User: The target is an archaeal thiamine-binding protein domain-containing protein.

Target sequence: MSVIIEFVIVPLGEISLSRYVAQVVKFLDKKGVKYTLTPMATIIEVPTLSEGLKIIEEAHELMFELGAKRVSTTIRIDDRRDKERKMEDKVKSVLEKVKEG

Starting nanobody, numbered sequentially: QVQLQESGGGLVQAGGSLRLSCAGSGRTDDIKAHAWFRQAPGKEREFVSSIRVEYDLLVYRDSVKGRFTIARDNAANAVYLQMNSLKPEDTAVYYCAAYDRSSGKMYWGQGTQVTVSS

A model of the two together, with the target as the first chain:
Amino acid sequence: MSVIIEFVIVPLGEISLSRYVAQVVKFLDKKGVKYTLTPMATIIEVPTLSEGLKIIEEAHELMFELGAKRVSTTIRIDDRRDKERKMEDKVKSVLEKVKEG
Amino acid sequence: QVQLQESGGGLVQAGGSLRLSCAGSGRTDDIKAHAWFRQAPGKEREFVSSIRVEYDLLVYRDSVKGRFTIARDNAANAVYLQMNSLKPEDTAVYYCAAYDRSSGKMYWGQGTQVTVSS
């Protein structure tokens, strides 16, 4: 997996956000998306940026389908094309250097 | 450009059932979700249930989950809301809605009255 995306979707003018977050999670589950919830955001891991943005667009649109009148979405993208091949090697190399002392 | 007409409302005793229908006409190619909303007198319109066309994502308001079922008939261009175990607090005008994601527009029907007597 090469793209990690953090996003926050806020239906503005709504008091209880937990209901909307729950529906976003159900959507991600239905789509089979690898995701993690944090107190501040939802993080997804996707094969390509295009697929990730489409998933987030659909989650954003879900807020309007549920009756929201205005939605603010913040997106942060970490596109790891150079690290995926090297991550295990770098971790292994660092751990070996720690042991050498 | 999309016209929606609800039917199937009426008066029913608590514990009873009604089936609402929503017939769509006009240009429906870009409609990606259908929903039911309701509005009781003096209250804001509230979400009841929705269905996404592409992958059958069903959403229900917590207070109706397990009692109401939304369904879609693609061939008839119709959406249904089966309402079971009705309670007086379900009394409202029920609106069918269709969401066009390409334009960002929500199209609304004119509503059908549902009254649940105790």

Advisor: Every structure and every effect on binding here is a computational prediction, not a measurement.

User: What does A33Y+Y55I do to the binder?

Advisor: It underperforms in silico, so the starting design remains the parent. There, Ala33 in CDR1 rests against the target's Glu65, while Tyr55 in CDR2 lies against its Phe27, Lys31 and Glu58 and hydrogen-bonds to Glu58. Isoleucine cannot make that bond, but the variant has no reliable placement, so the cause is unclear.

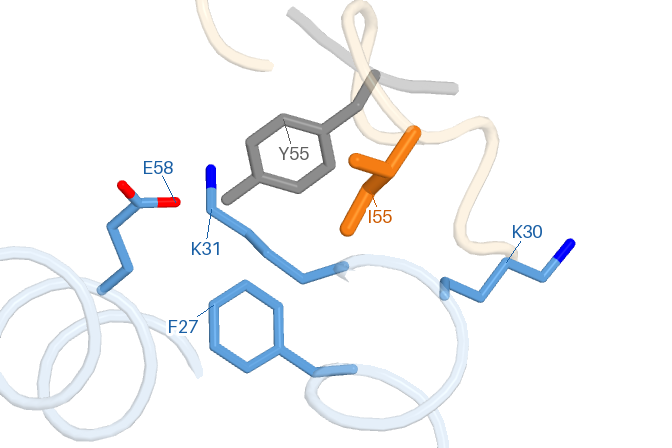
Y55I near target Phe27, Lys30, Lys31 and Glu58, with the old side chain gray, the new one orange and target residues blue. Only one of the repeated predictions is pictured each time, with dashes for its possible hydrogen bonds; the description keeps to bonds found in a majority of the models.

User: What about A33S+S50R+Y55R?

Advisor: This step is predicted to be harmful and is dropped. The parent's Ser50, in CDR2, only grazes the target's Leu66. Arginine is much bulkier, and another at position 55 would bring positive charge near the target's Lys31. Either might interfere, though the new contacts are too uncertain to tell.

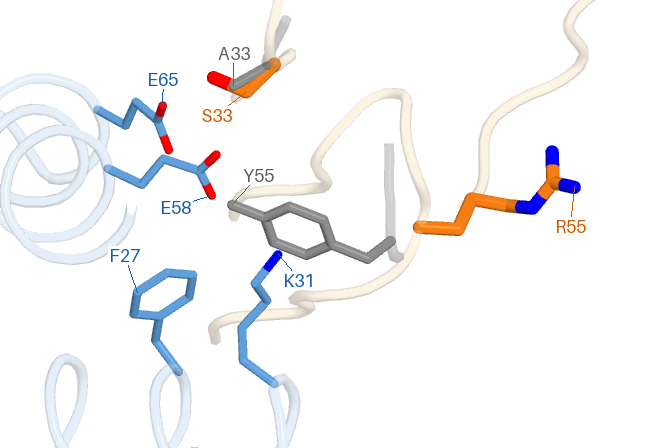
Y55R and A33S, overlaid on the parent's pose, near target Phe27, Lys31, Glu58 and Glu65.

User: And R52K+Y99W?

Advisor: The pair underperforms in silico and is discarded. The binder's Arg52, in CDR2, forms salt bridges with the target's Glu58 and Glu65, hydrogen-bonds to the Glu58 backbone and touches Leu62. Tyr99, in CDR3, hydrogen-bonds to the target's Glu61 and contacts Phe64 and Glu65. Lysine lacks arginine's branched bonding group and tryptophan lacks the hydroxyl, which may be why no convincing complex emerges.

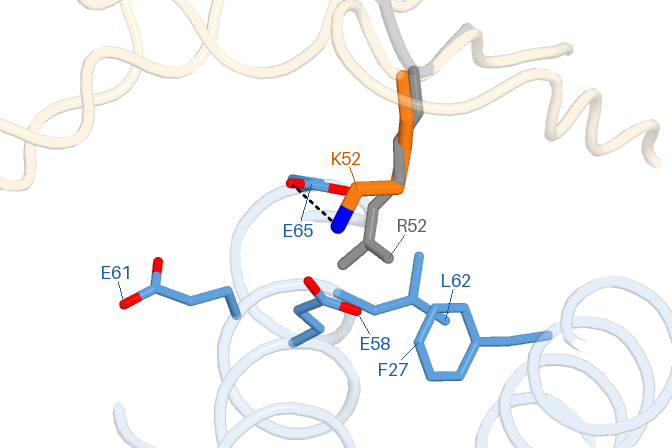
R52K near target Phe27, Glu58, Glu61, Leu62 and Glu65.

User: How does R52Y+V59L fare?

Advisor: It is predicted to be harmful, and the parent stays. Tyrosine cannot replace Arg52's salt bridges, while leucine enlarges CDR2's Val59, which sits against the target's Gln23 and Leu66. Losing charge beside the glutamates is a plausible cost, but the binder's position is unresolved.

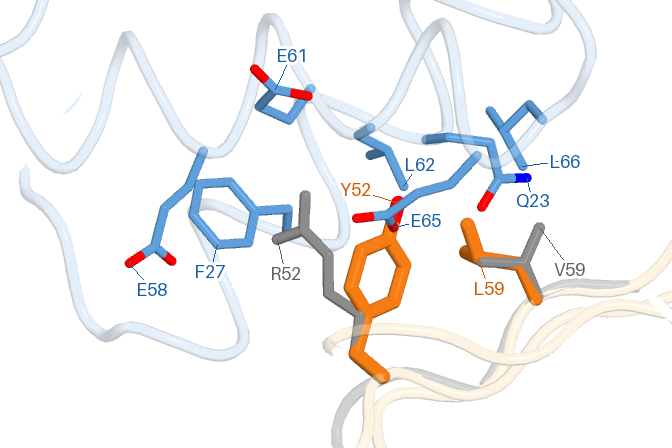
R52Y and V59L, overlaid on the parent's pose, near target Gln23, Glu58, Glu65 and Leu66.

User: What happens with R52K+Y55F+R101Y?

Advisor: The variant underperforms in silico and is set aside. Besides altering Arg52, it removes the Tyr55 hydroxyl that bonds to the target's Glu58 and neutralizes CDR3's Arg101, which leans on the target's Glu61. Polar pairing with this acidic helix may suffer, although no dependable model shows it.

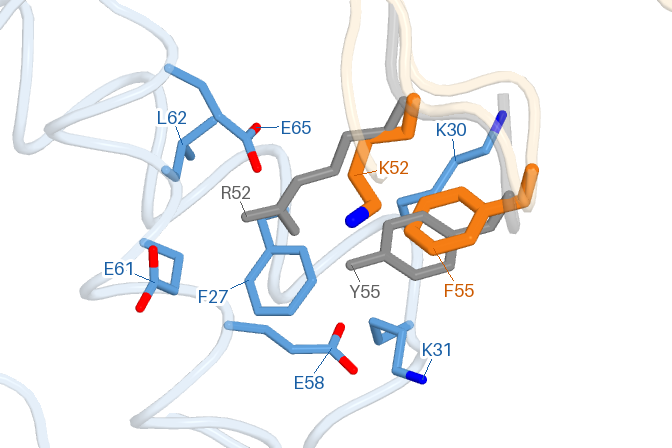
R52K and Y55F, overlaid on the parent's pose, near target Phe27, Lys31, Glu58 and Glu65.

User: And R52Y+V59Y+Y99E?

Advisor: Predicted to be harmful, this combination is dropped. It removes the binder's positive charge at 52, puts a large ring at 59 and adds a negative charge at 99, where tyrosine met the target's Glu61 and Glu65. Repulsion is a reasonable guess, but the docking is too doubtful to confirm it.

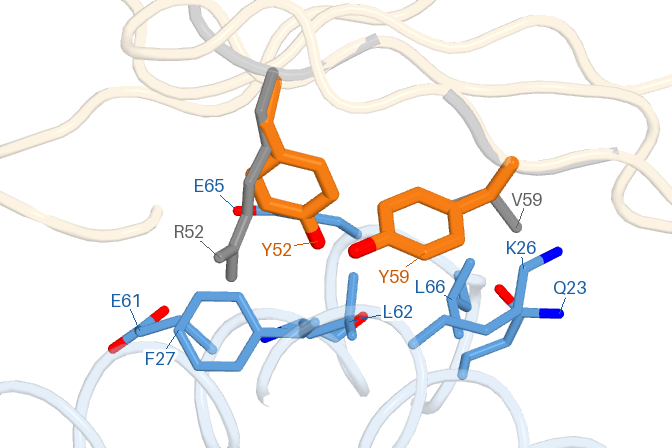
R52Y and V59Y, overlaid on the parent's pose, near target Gln23, Glu61, Glu65 and Leu66.

User: What does Y55W+L57I+V59N do?

Advisor: It underperforms in silico, leaving the parent in place. Leu57, in CDR2, makes hydrophobic contact with the target's Phe27 and Leu62. Isoleucine branches closer to the backbone, tryptophan is bulkier than Tyr55, and asparagine is polar where Val59 met the target's Leu66. Any could spoil the fit, and no trustworthy structure separates them.

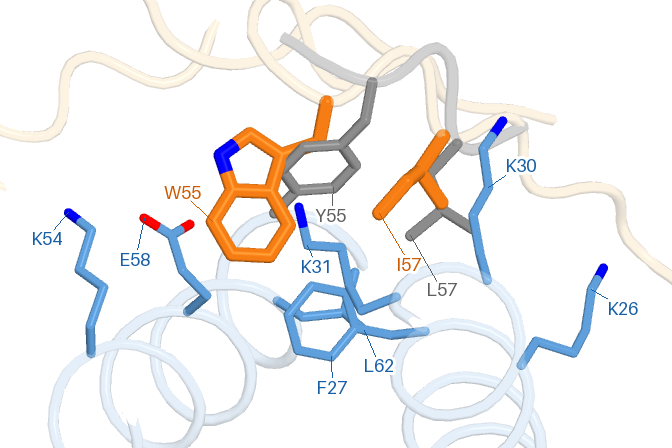
Y55W and L57I near target Phe27, Lys30, Lys31, Glu58 and Leu62.

User: How about E54D+Y55G+Y99N?

Advisor: These mutations are predicted to be harmful together and are not kept. The binder's Glu54, in CDR2, sits near the like-charged Glu58 of the target, and aspartate retains that charge. The other changes strip away interface rings, probably costing contact area, though the resulting arrangement is uncertain.

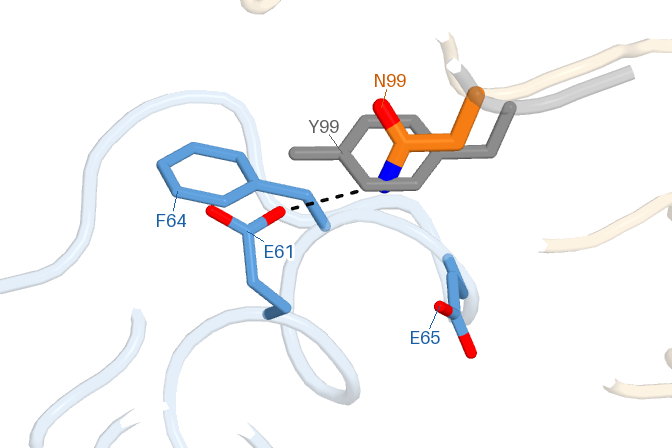
Y99N near target Glu61, Phe64 and Glu65.

User: And A33K+Y55I+V59H?

Advisor: This step also underperforms in silico and is discarded. Lysine at 33 could in principle pair with the target's Glu65, but it needs far more room than alanine, as does histidine in place of Val59. The binder finds no well-defined position, so contacts cannot explain the result.

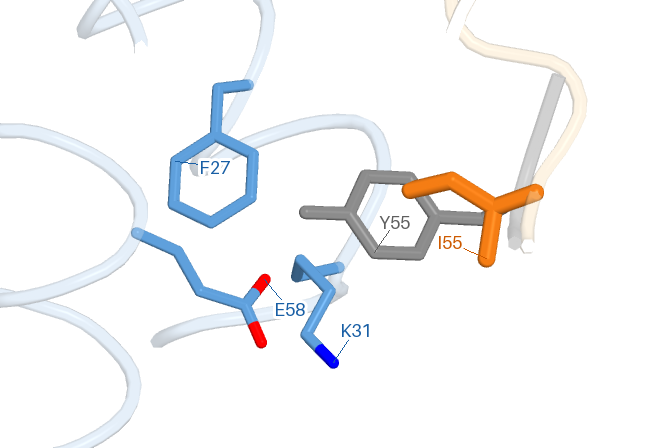
Y55I, overlaid on the parent's pose, near target Phe27, Lys31 and Glu58.

User: What comes of D56M+L57V?

Advisor: The prediction is that it is harmful, so the parent stands. Asp56, in CDR2, only brushes the target's Lys30. Valine is shorter than Leu57 and may not reach the target's Phe27 and Leu62, an inference without a reliable complex behind it.

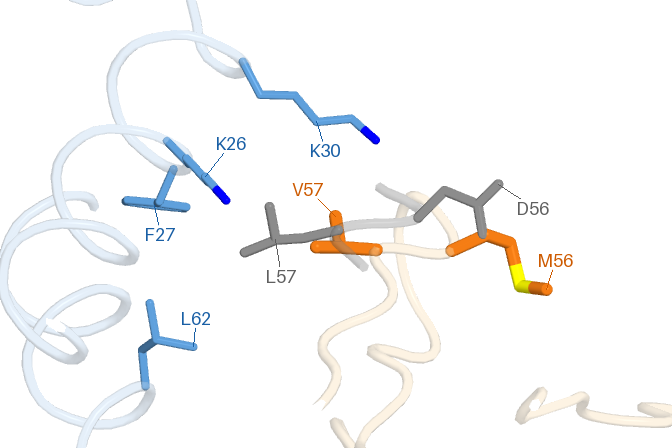
L57V and D56M near target Lys26, Phe27, Lys30 and Leu62.

User: What about D56G+L57F?

Advisor: It outperforms the parent in silico by a wide margin and becomes the new parent. Phe57 keeps leucine's contacts with the target's Phe27 and Leu62 and extends to Lys26 and Lys30. A broad ring plausibly suits this patch of hydrophobic side chains and lysine stems. Gly56 still only skims Lys30, and the binder's Arg101 loses contact with the target's Glu61. Glycine might help the loop bend, so the credit belongs to the pair.

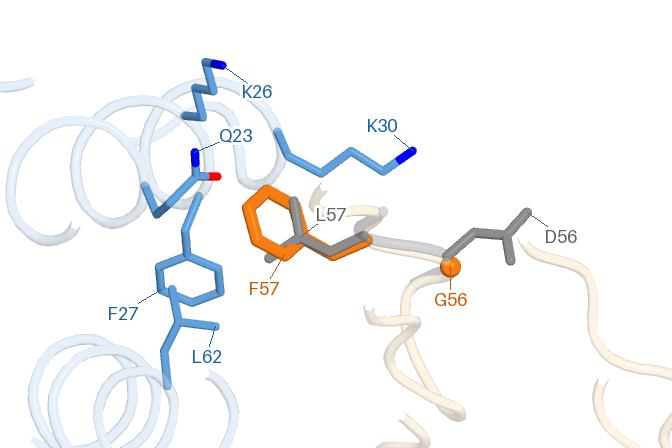
L57F and D56G near target Gln23, Lys26, Phe27, Lys30 and Leu62.

User: What does Y55I+R101Q+M106K do?

Advisor: It is predicted to be helpful, and all three mutations carry forward. In this parent, Tyr55 touches and hydrogen-bonds to the target's Lys31. Ile55 trades that bond for packing against Phe27, Lys30 and Lys31, perhaps extending the nonpolar surface beside the binder's Phe57. Position 101 has no consistent contact before or after. In CDR3, Met106 lay against the target's Glu65, whereas Lys106 just grazes Phe64.

Elsewhere, the binder's framework Phe47 gains contact with Glu65, while Phe37 leaves the target's Leu66, Arg52 leaves Leu62 and Tyr99 loses its bond to Glu61. Y55I appeared in earlier losing steps, so its value may depend on its companions.

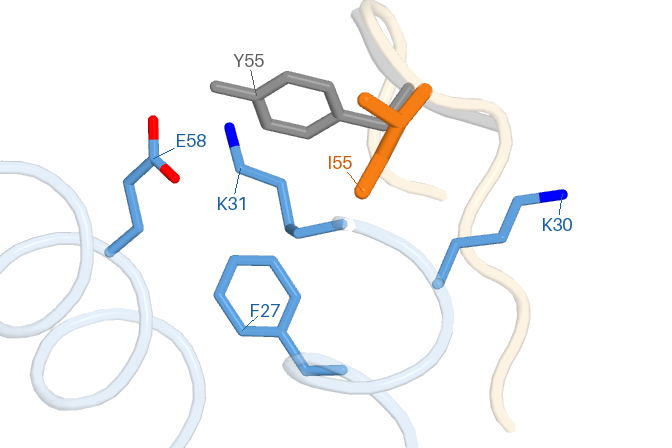
Y55I near target Phe27, Lys30, Lys31 and Glu58.

User: And F57Y+V59N+Y99V?

Advisor: It underperforms badly in silico and is dropped. It adds a hydroxyl to the ring lying on the target's Phe27 and Leu62, puts an amide beside Leu66 and shrinks the residue touching Glu65. Polar groups may sit poorly on those hydrophobic spots, but the model cannot place this variant with confidence.

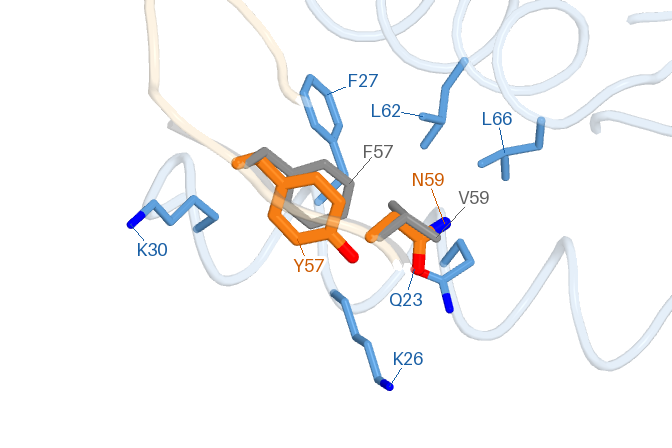
F57Y and V59N, overlaid on the parent's pose, near target Gln23, Phe27, Leu62 and Leu66.

User: How does K32L+A33Y+G104R fare?

Advisor: This variant outperforms the parent in silico and replaces it. Lys32 in CDR1 and Gly104 in CDR3 had no lasting contacts. Now Leu32 lies along the target's Glu58 and Glu61, and Arg104 forms a salt bridge with Glu57. Tyr33 keeps alanine's contact with Glu65 while adding packing and a hydrogen bond to Glu61.

The binder's Ser50 also gains a hydrogen bond to Glu65, Arg52 regains Leu62, and Glu54 no longer sits close to Glu58, although Ile55 loses Lys31 and Tyr99 loses Glu65. Fuller coverage of the acidic helix probably explains the gain, with no mutation isolated. A33Y was part of a losing pair in the first step, so context seems to matter again.

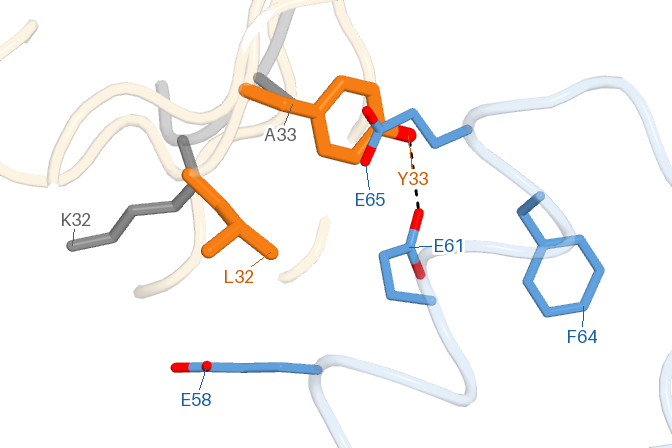
A33Y and K32L near target Glu58, Glu61, Phe64 and Glu65.

User: What about Y33R+S50N+Y99V?

Advisor: It is predicted to be harmful and is not kept. Arg33 forms a salt bridge with the target's Glu58 but gives up tyrosine's bond to Glu61 and contact with Glu65. Asn50 still bonds to Glu65 without serine's packing, and Val99 no longer reaches Glu61. The binder's Arg52 and Glu54 gain salt bridges to the target's Glu58 and Lys31, respectively, but Leu32 loses Glu61, and framework Phe37 and Phe47 lose Gly67 and Leu66. The added charge pairs apparently do not repay the lost packing.

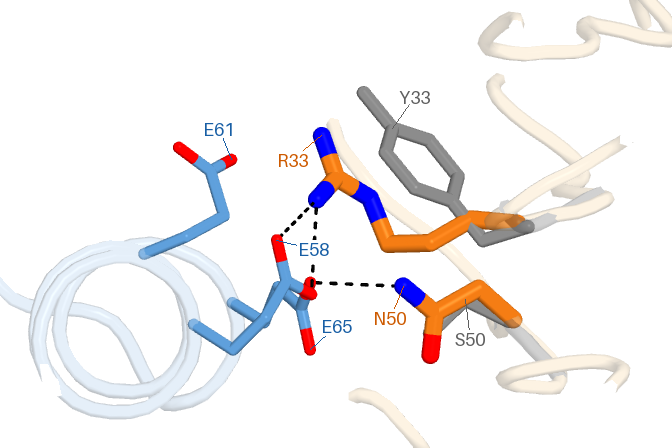
Y33R and S50N, with the parent overlaid on the new pose, near target Glu58, Glu61 and Glu65.

User: And I55H+V59H+Q101N?

Advisor: It underperforms heavily in silico, and the parent stays. His55 abandons isoleucine's contacts with the target's Phe27 and Lys30 and merely brushes Lys31. His59 keeps valine's contacts and adds hydrogen bonds to the target's Gln23 and Glu65, while position 101 remains marginal near Lys54. The binder's Glu44 and Glu54 gain salt bridges to the target's Lys69 and Lys31, but Glu54 again nears Glu58 and Phe57 loses Leu62. Weaker hydrophobic packing likely outweighs the new polar bonds.

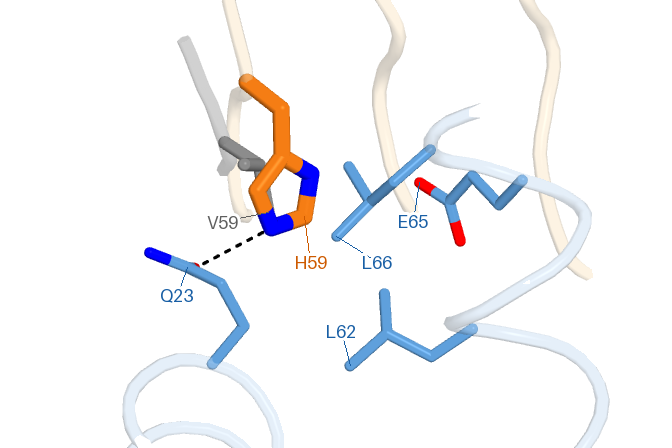
V59H near target Gln23, Leu62, Glu65 and Leu66.

User: Which design is best overall?

Advisor: The one carrying K32L+A33Y+Y55I+D56G+L57F+R101Q+G104R+M106K, which far outperforms the start in silico and has a confidently modelled interface.

Its sequence: QVQLQESGGGLVQAGGSLRLSCAGSGRTDDILYHAWFRQAPGKEREFVSSIRVEIGFLVYRDSVKGRFTIARDNAANAVYLQMNSLKPEDTAVYYCAAYDQSSRKKYWGQGTQVTVSS

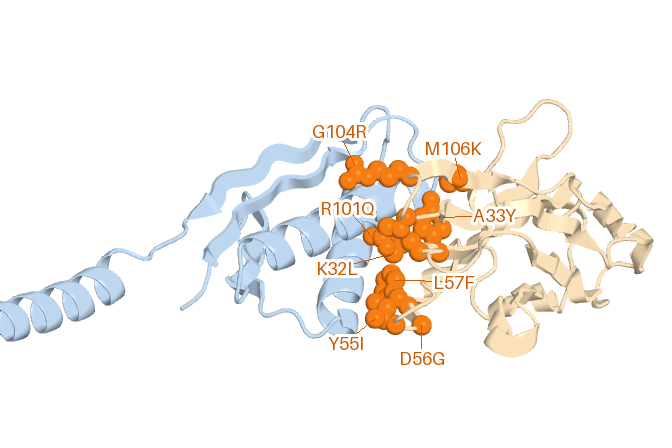
The whole final complex, with the target pale blue, the binder pale orange and side chains that differ from the start as orange spheres.

User: What does this target want from a binder?

Advisor: The predictions favor nonpolar cover for the target's Phe27, Leu62, Leu66 and nearby lysine stems. The binder supplies it with phenylalanine at 57 next to glycine at 56, isoleucine at 55, valine at 59 and framework Phe47.

Along the target's acidic helix, they favor packing combined with polar bonds. The binder's Arg52 pairs with Glu65 and the Glu58 backbone, Arg104 with Glu57, Tyr33 with Glu61 and Ser50 with Glu65. Leu32 and Tyr99 rest against Glu61, and Lys106 bonds to the Phe64 backbone.

They disfavor smaller or more polar residues at 57, and trading close packing for extra salt bridges or hydrogen bonds. Every variant replacing Arg52, Val59 or Tyr99 underperforms in silico, though always alongside other mutations, so these are preferences for combinations rather than rules for single residues.